Mutation rounds on a minibinder against an Actinomycetota phosphoesterase

The binder covers a patch of the phosphoesterase where exposed β-strands run beside a helical face, with hydrophobic side chains set among lysines and acidic residues. It has 81 residues and lays two of its own strands against this surface. All structures and binding outcomes here are computed, and none has been measured.

Target sequence: MRIGVISDTHVKTEEDLDRLTEIVHCHFKEINIILHSGDMVDLRVLEVLKDVAKTVAVRGNMDFPDTKKVLPEKIVVEVGGCKIGMMHGWGSPVDLPQRVRREFSDVDCIVFGHSHSFYNQVIDNVLLFNPGSAMDRAFTGQNSLGFLDIDESTDKNCGSISGKIVKI

Starting binder: QRIRVRIELPEAVVRDGKSQRLNISLGKGVFADLALIVPSGRTADIEFRASPDSPPVGRLRGEFDAEKRTATFDLNSFEPQ

The two are predicted to dock like this:
């Protein structure tokens, strides 16, 4: 099974929303669920994503007030025998994956954002995955999104979960 | 494929019997406010609404763990009204 992962979209204008639509329709094909790890910032981002797949999202620090009101700070998604924690993250990008790792227990993967830097590494047997920023033009030289691929297990365990970063 | 979500609710929401709003897409543009009814039991409800002021258009019932303040829902079991 394949999960689409996107973050830090920072959509504010109609042009931004049109570009997001192109990105999502180009890259998120035949996926089971979309995860958005925050900083949309316009709630209409969820309208674009929902037309593609089931969508779960968390709030980011820069999300508009109306967007923040309808998003949790943390969520755990259970799919394909795997448990995927998600939160945006906070503060300095230094040691951000380690700080986010400490925010969840009993998970196989943690999806986060905030730094606009993609990240795809294991810490203490948990995959830490940041898809980067799909649309930031000011602070990163590389836009990206991601996928999580799950090989399902029949034994109540996560068989395997692996991440892929796609530069866009 | 079975997709479940587990959501930790703020202590204030649980203590005061309030609802936590969520925006969860089930496809086809369904968004939900989470209405947590906190019985002494093990259940919680999500009510799906077109807007905060409209009647619900459907519900999910999930499990609630009061010690962890977590509500768990199966997104594939949604039955619209």
């Amino acid at each position: 099974m394949r999960i689409g992962v996107i973050s830090d979209t920072h959509v504010k204008t109609e042009e931004d929303l049109d570009r997001l639509t192109e990105i999502v329709h180009c890259h998120f094909k035949e996926i089971n669920i979309i995860l958005h790890s925050g900083d949309m910032v316009d709630l209409r981002v969820l309208e674009v994503l929902k037309d593609v797949a089931k969508t779960v999202a968390v709030r980011g620090n820069m999300d508009f007030p109306d967007t923040k009101k309808v998003l949790p700070e943390k969520i755990v998604v259970e799919v394909g025998g795997c448990k995927i924690g998600m939160m945006h993250g906070w503060g300095s990008p230094v040691d951000l994956p380690q700080r986010v790792r400490r925010e969840f227990s009993d998970v196989d993967c943690i999806v986060f954002g905030h730094s606009h830097s993609f990240y795809n590494q294991v810490i203490d047997n948990v995959l830490l995955f940041n898809p980067g920023s799909a649309m930031d033009r000011a602070f990163t030289g590389q836009n990206s999104l991601g996928f999580l691929d799950i090989d399902e297990s029949t034994d109540k365990n996560c068989g395997s979960i692996s991440g892929k970063i796609v530069k866009i | 494929q079975r997709i479940r979500v587990r959501i930790e609710l703020p202590e204030a929401v649980v203590r005061d019997g309030k609802s936590q709003r969520l925006n969860i897409s089930l496809g086809k543009g369904v968004f939900a406010d989470l209405a947590l009814i906190v019985p002494s039991g093990r259940t919680a409800d999500i009510e799906f609404r077109a807007s905060p002021d409209s009647p619900p258009v459907g519900r999910l019932r999930g499990e609630f763990d009061a010690e962890k303040r977590t509500a768990t829902f199966d997104l594939n079991s949604f039955e619209p009204q």

At the start, the binder's first strand pairs with the target backbone through Arg4 and Arg6, both of which form salt bridges to target Glu78. Its second strand hydrogen-bonds through Asn23 and Ser25 to the backbone of target Val70 and Thr55. Each round mutates the parent sequence, meaning the best design so far, and is compared with it.

Round 1. Note on R21K with S25F: predicted binding goes down. In the second strand, binder Arg21 rests on target Val70, whereas lysine only grazes target Lys69. Phe25 reaches target Leu46 and still touches Lys50, but lacks the serine's packing and backbone hydrogen bond with target Thr55. The ring may disturb strand pairing, although either mutation could be responsible.

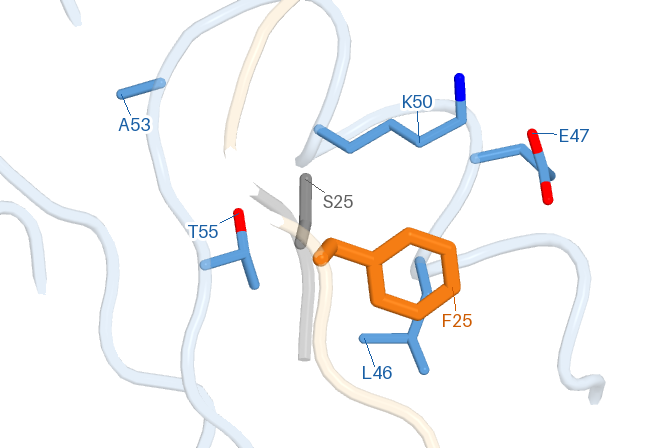
S25F beside target Leu46, Lys50 and Thr55, with the old side chain gray, the new one orange and target residues blue. In every panel, a dashed line is a polar contact in that particular model; the text counts only contacts that most of the models share.

Round 2. The combined E8V and S25A change seems, in the prediction, to hurt badly. In the parent sequence, first-strand Glu8 brushes target Lys74 and Ser25 sits against target Lys50 and Thr55. The variant loses a charge and a hydroxyl, but has no reliable pose from which to tell which matters.

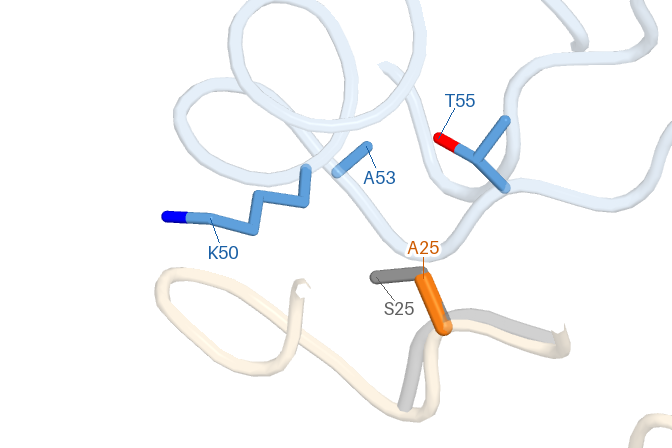
S25A with target Lys50, Ala53 and Thr55.

Round 3. Relative to the parent sequence, V5R with R6E is predicted to bind far worse. No dependable complex emerges. Plausibly, a long charged side chain is a poor substitute for binder Val5 on target Ile75, while Glu6 turns an attraction to target Glu78 into repulsion.

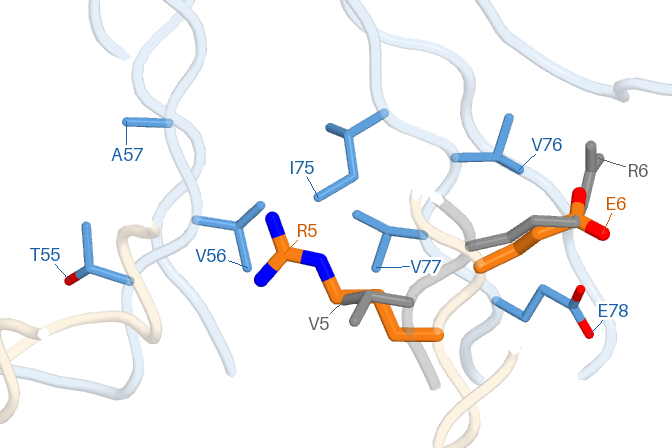
V5R and R6E laid onto the parent's pose, with target Ile75, Val76 and Glu78.

Round 4. The R6W variant receives a computed verdict of detrimental. Binder Trp6 keeps the backbone hydrogen bond to target Val76 and lies against Val76, Glu78 and Lys83, but cannot form the salt bridge. Binder Val5 gains target Val77 while binder Ile3 loses target Val79. Broader packing apparently does not make up for the missing charge pair.

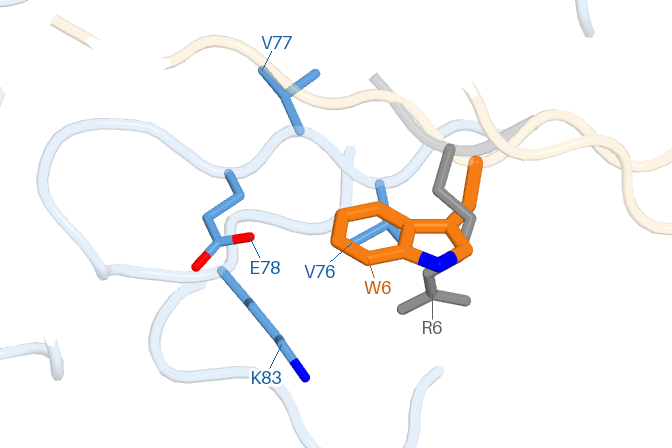
R6W with target Val76, Glu78 and Lys83.

Round 5. Variant S25H with L75G, modelled against the target: a large loss in affinity. Its placement is too uncertain to read contacts from. Histidine may crowd target Lys50 and Thr55, where the serine sits. Binder Leu75, in a loop, only skims target Val56, but glycine there could loosen the binder's own fold.

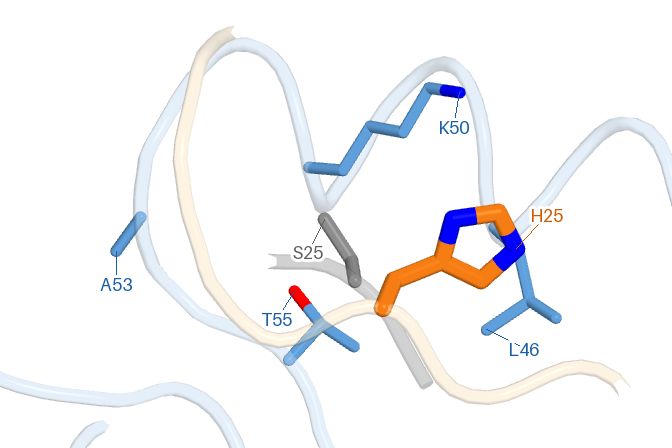
S25H with target Leu46, Lys50 and Thr55.

Round 6. Note on A66P: predicted binding stays about where it is. Neither alanine nor proline at this binder loop position makes lasting contact with the target, which fits the neutral result. The parent sequence keeps Ala66.

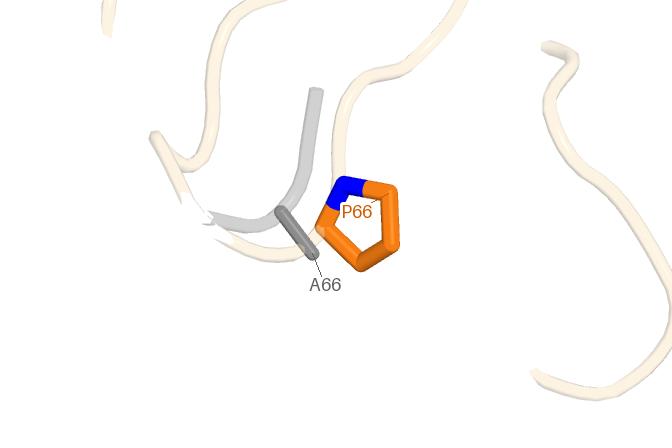
A66P, with no target residue near enough to be drawn.

Round 7. The I7Y change seems to hurt predicted binding severely. Binder Ile7, on the first strand, packs against target Ile75, and with tyrosine the complex no longer settles into a trustworthy pose. The site probably suits a compact aliphatic group better than a long ring with a polar tip.

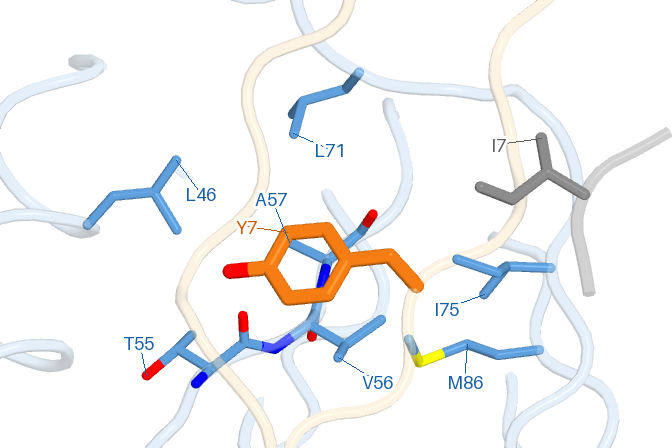
I7Y laid onto the parent's pose, with target Leu46, Leu71 and Ile75.

Round 8. Relative to the parent sequence, R4M with V5T is expected to bind much worse. The pose is again unresolved. Methionine cannot reproduce binder Arg4's salt bridge to target Glu78, and threonine brings a hydroxyl to Val5's hydrophobic contact with target Ile75. Either could account for the drop.

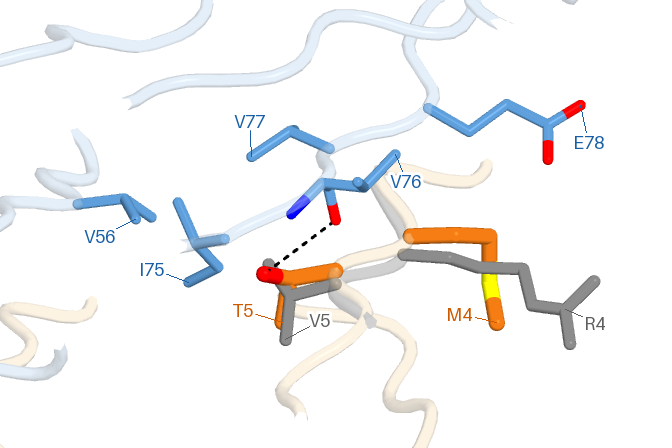
R4M and V5T with target Ile75, Val77 and Glu78.

Round 9. For the N23L and N76D variant, the computed verdict is beneficial. Binder Leu23 keeps the asparagine's backbone hydrogen bond to target Val70 and its packing on Leu46 and Val70, and adds target Leu43. In a binder loop, Asp76 turns a glancing contact with target Lys54 into a salt bridge. Binder Lys28 also gains a backbone hydrogen bond to target Lys50. Both mutations match their surroundings chemically, so the credit cannot be divided, and both enter the parent sequence.

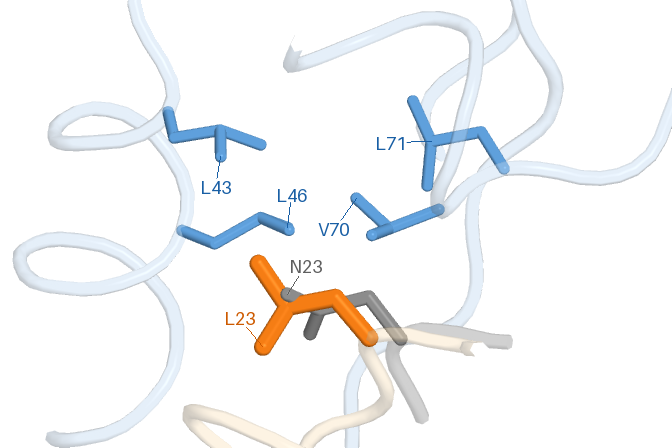
N23L with target Leu43, Leu46 and Val70.

Round 10. Variant L22I with K28P, modelled against the target: a gain in affinity. Binder Ile22 touches target Pro72 as leucine does, and its branched shape may suit the strand. In the following loop, Pro28 gives up the backbone bond to target Lys50 and settles against target Asp51 and Val52 at the end of a helix. Proline may stiffen that loop, but neither mutation is tested alone. Both are carried forward.

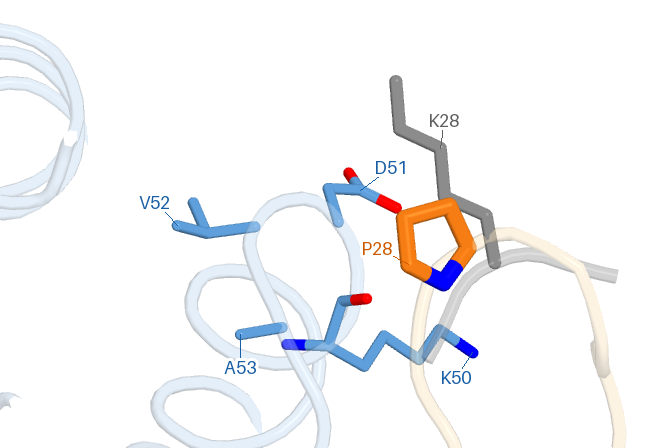
K28P with target Lys50, Asp51, Val52 and Ala53.

Round 11. Note on I7M with L26V: predicted binding falls. Binder Met7 still meets target Ile75, loop position 26 barely reaches target Lys54 with either side chain, and binder Ile24 gains target Val56. These contacts do not explain the loss, though flexible methionine may fit less snugly than isoleucine.

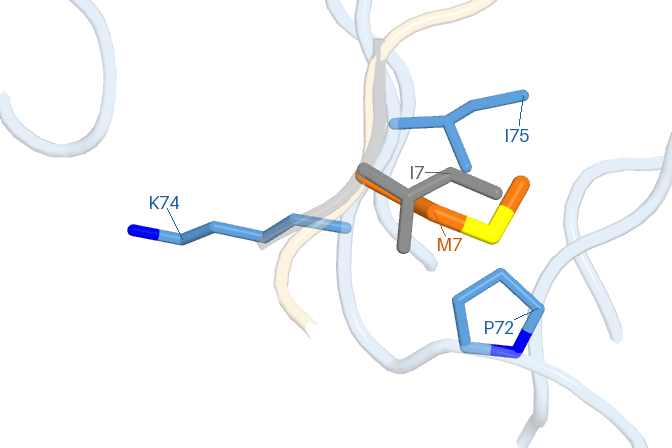
I7M with target Pro72, Lys74 and Ile75.

Round 12. The R6D change seems to do heavy damage to predicted binding. Binder Asp6 retains only the backbone bond to target Val76, losing the packing there and the salt bridge to target Glu78. Binder Arg4 loses its own bridge to Glu78, and binder Gln1 parts from target Glu152. A short acid beside Glu78 probably unsettles this whole end of the interface.

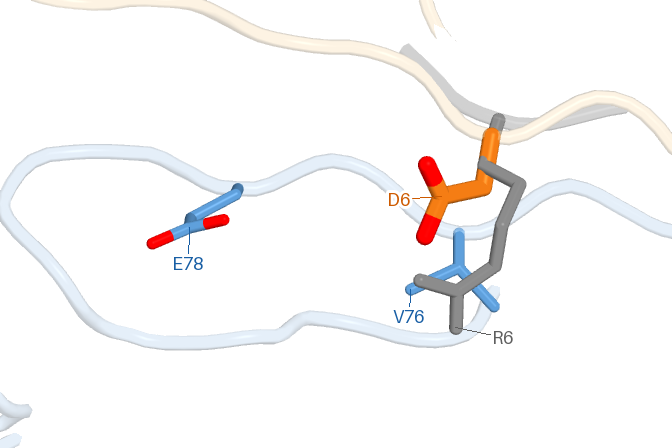
R6D with target Val76 and Glu78.

Round 13. Relative to the parent sequence, R21Q is predicted to bind better. By now binder Arg21 only brushes target Lys69 and Val70, and glutamine does the same, so contacts offer no explanation. Removing a positive charge near Lys69 is one possible reason. Gln21 joins the parent sequence.

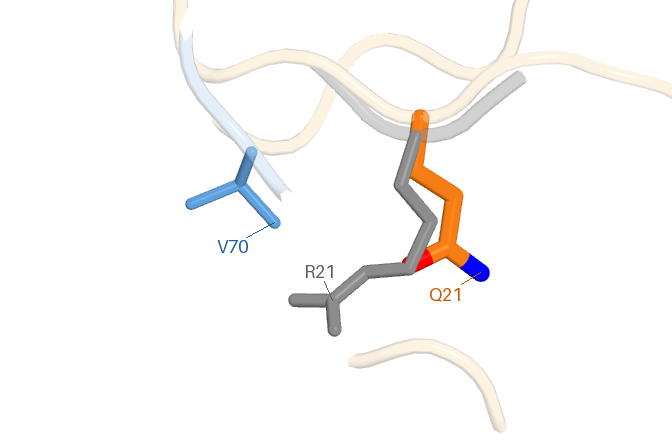
R21Q beside target Val70.

Round 14. The I24L and S25A variant draws a computed verdict of strongly detrimental. Binder Ala25 preserves the serine's packing on target Lys50 and Thr55 and its backbone bond to Thr55. Leu24 keeps a faint touch on target Thr55 but not Val56, and binder Pro28 slips off target Val52 and Ala53. These shifts are modest for so large a drop, and its cause stays open.

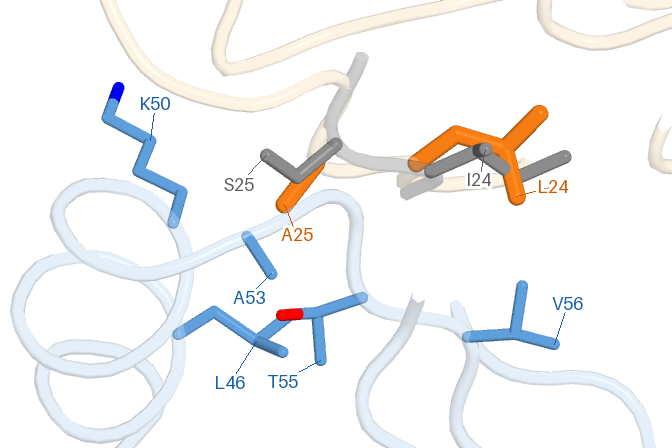
I24L and S25A with target Lys50, Ala53, Thr55 and Val56.

Round 15. Variant R6V with S25T, modelled against the target: a steep loss in affinity. Binder Val6 holds the backbone bond to target Val76 but loses the packing there and the bridge to Glu78. Thr25 keeps its backbone bond and adds another hydrogen bond to the backbone of target Thr55, while no longer packing on that residue. Binder Pro28 also leaves target Ala53. Earlier rounds make the loss of Arg6 a likely contributor, without clearing Thr25.

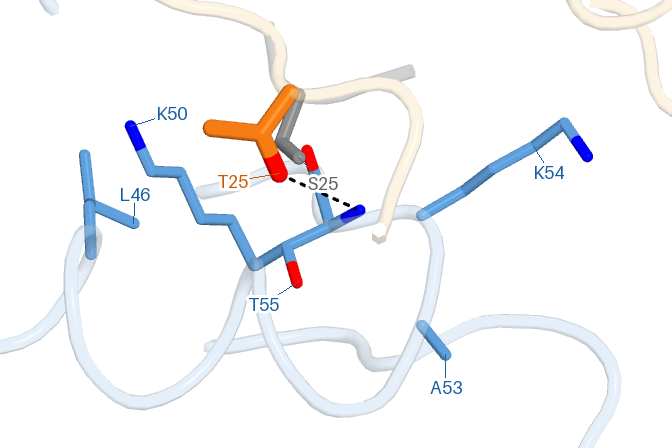
S25T with target Lys50, Ala53 and Thr55.

Round 16. Note on I7K: predicted binding drops. Binder Lys7 lies against target Pro72 instead of Ile75, and binder Leu23 picks up target Leu71. The charged side chain presumably avoids the hydrophobic site that isoleucine fills.

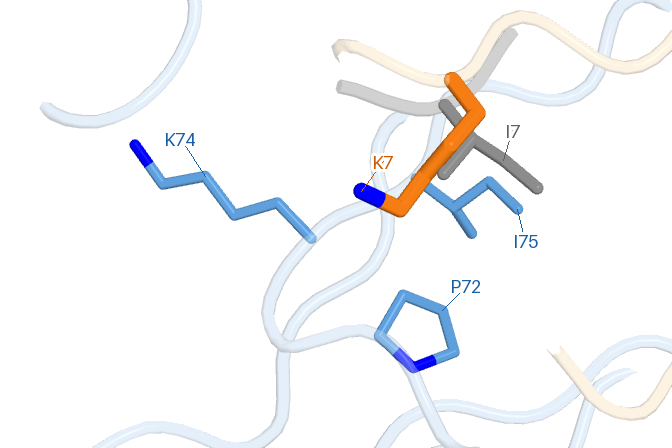
I7K with target Pro72, Lys74 and Ile75.

Round 17. The I3V change seems to do next to nothing to predicted binding. Just ahead of the binder's first strand, the shorter valine keeps target Ile33 and loses Val79, suggesting that the latter contact is dispensable. The parent sequence retains Ile3.

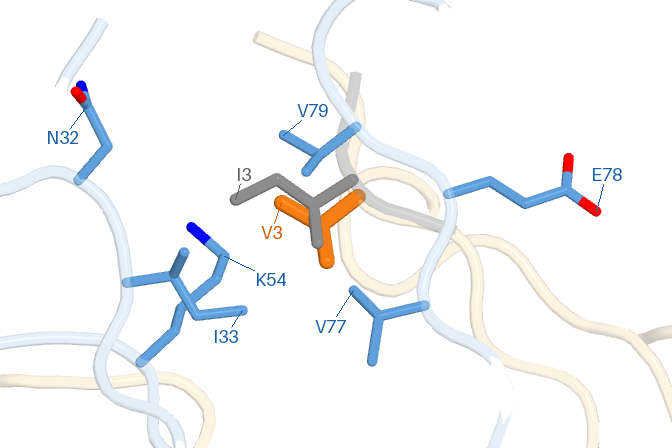
I3V with target Ile33, Val77 and Val79.

The best design is the round 13 sequence, carrying R21Q, L22I, N23L, K28P and N76D. Its interface is modelled with confidence, and it is predicted to bind far better than the start.

Final binder: QRIRVRIELPEAVVRDGKSQQILISLGPGVFADLALIVPSGRTADIEFRASPDSPPVGRLRGEFDAEKRTATFDLDSFEPQ

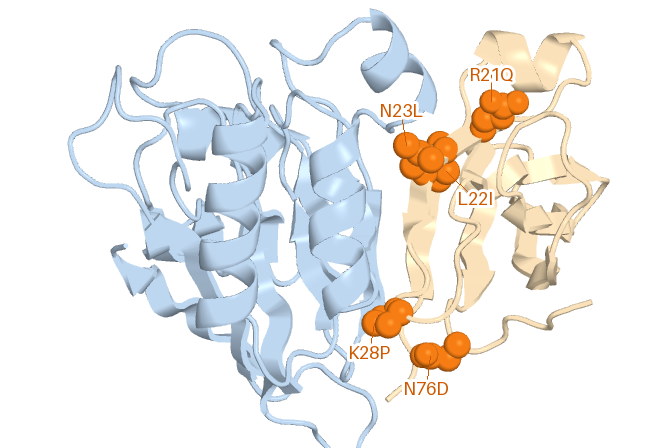
The whole final complex, with the target pale blue, the binder pale orange and side chains that differ from the start as orange spheres.

For this target, the predictions favor two binder strands anchored by backbone hydrogen bonds, from positions 4 and 6 to target Glu78 and Val76, and from 23 and 25 to target Val70 and Thr55. On the first strand they favor arginines facing Glu78, with the clearest evidence at position 6, and compact hydrophobic residues at 5 and 7 against target Ile75. Position 3 accepts isoleucine or valine. Acidic or aromatic residues at 6, and aromatic or charged residues at 7, are best avoided.

On the second strand and nearby loops, the predictions favor neutral Gln21, branched Ile22, hydrophobic Leu23 against target Leu43, Leu46 and Val70, Pro28 at the helix end, and Asp76 opposite target Lys54. Of these, only Gln21 is tested on its own. Serine is the safest choice at binder position 25, since every variant replacing it is predicted to bind worse, although each also carries a second mutation.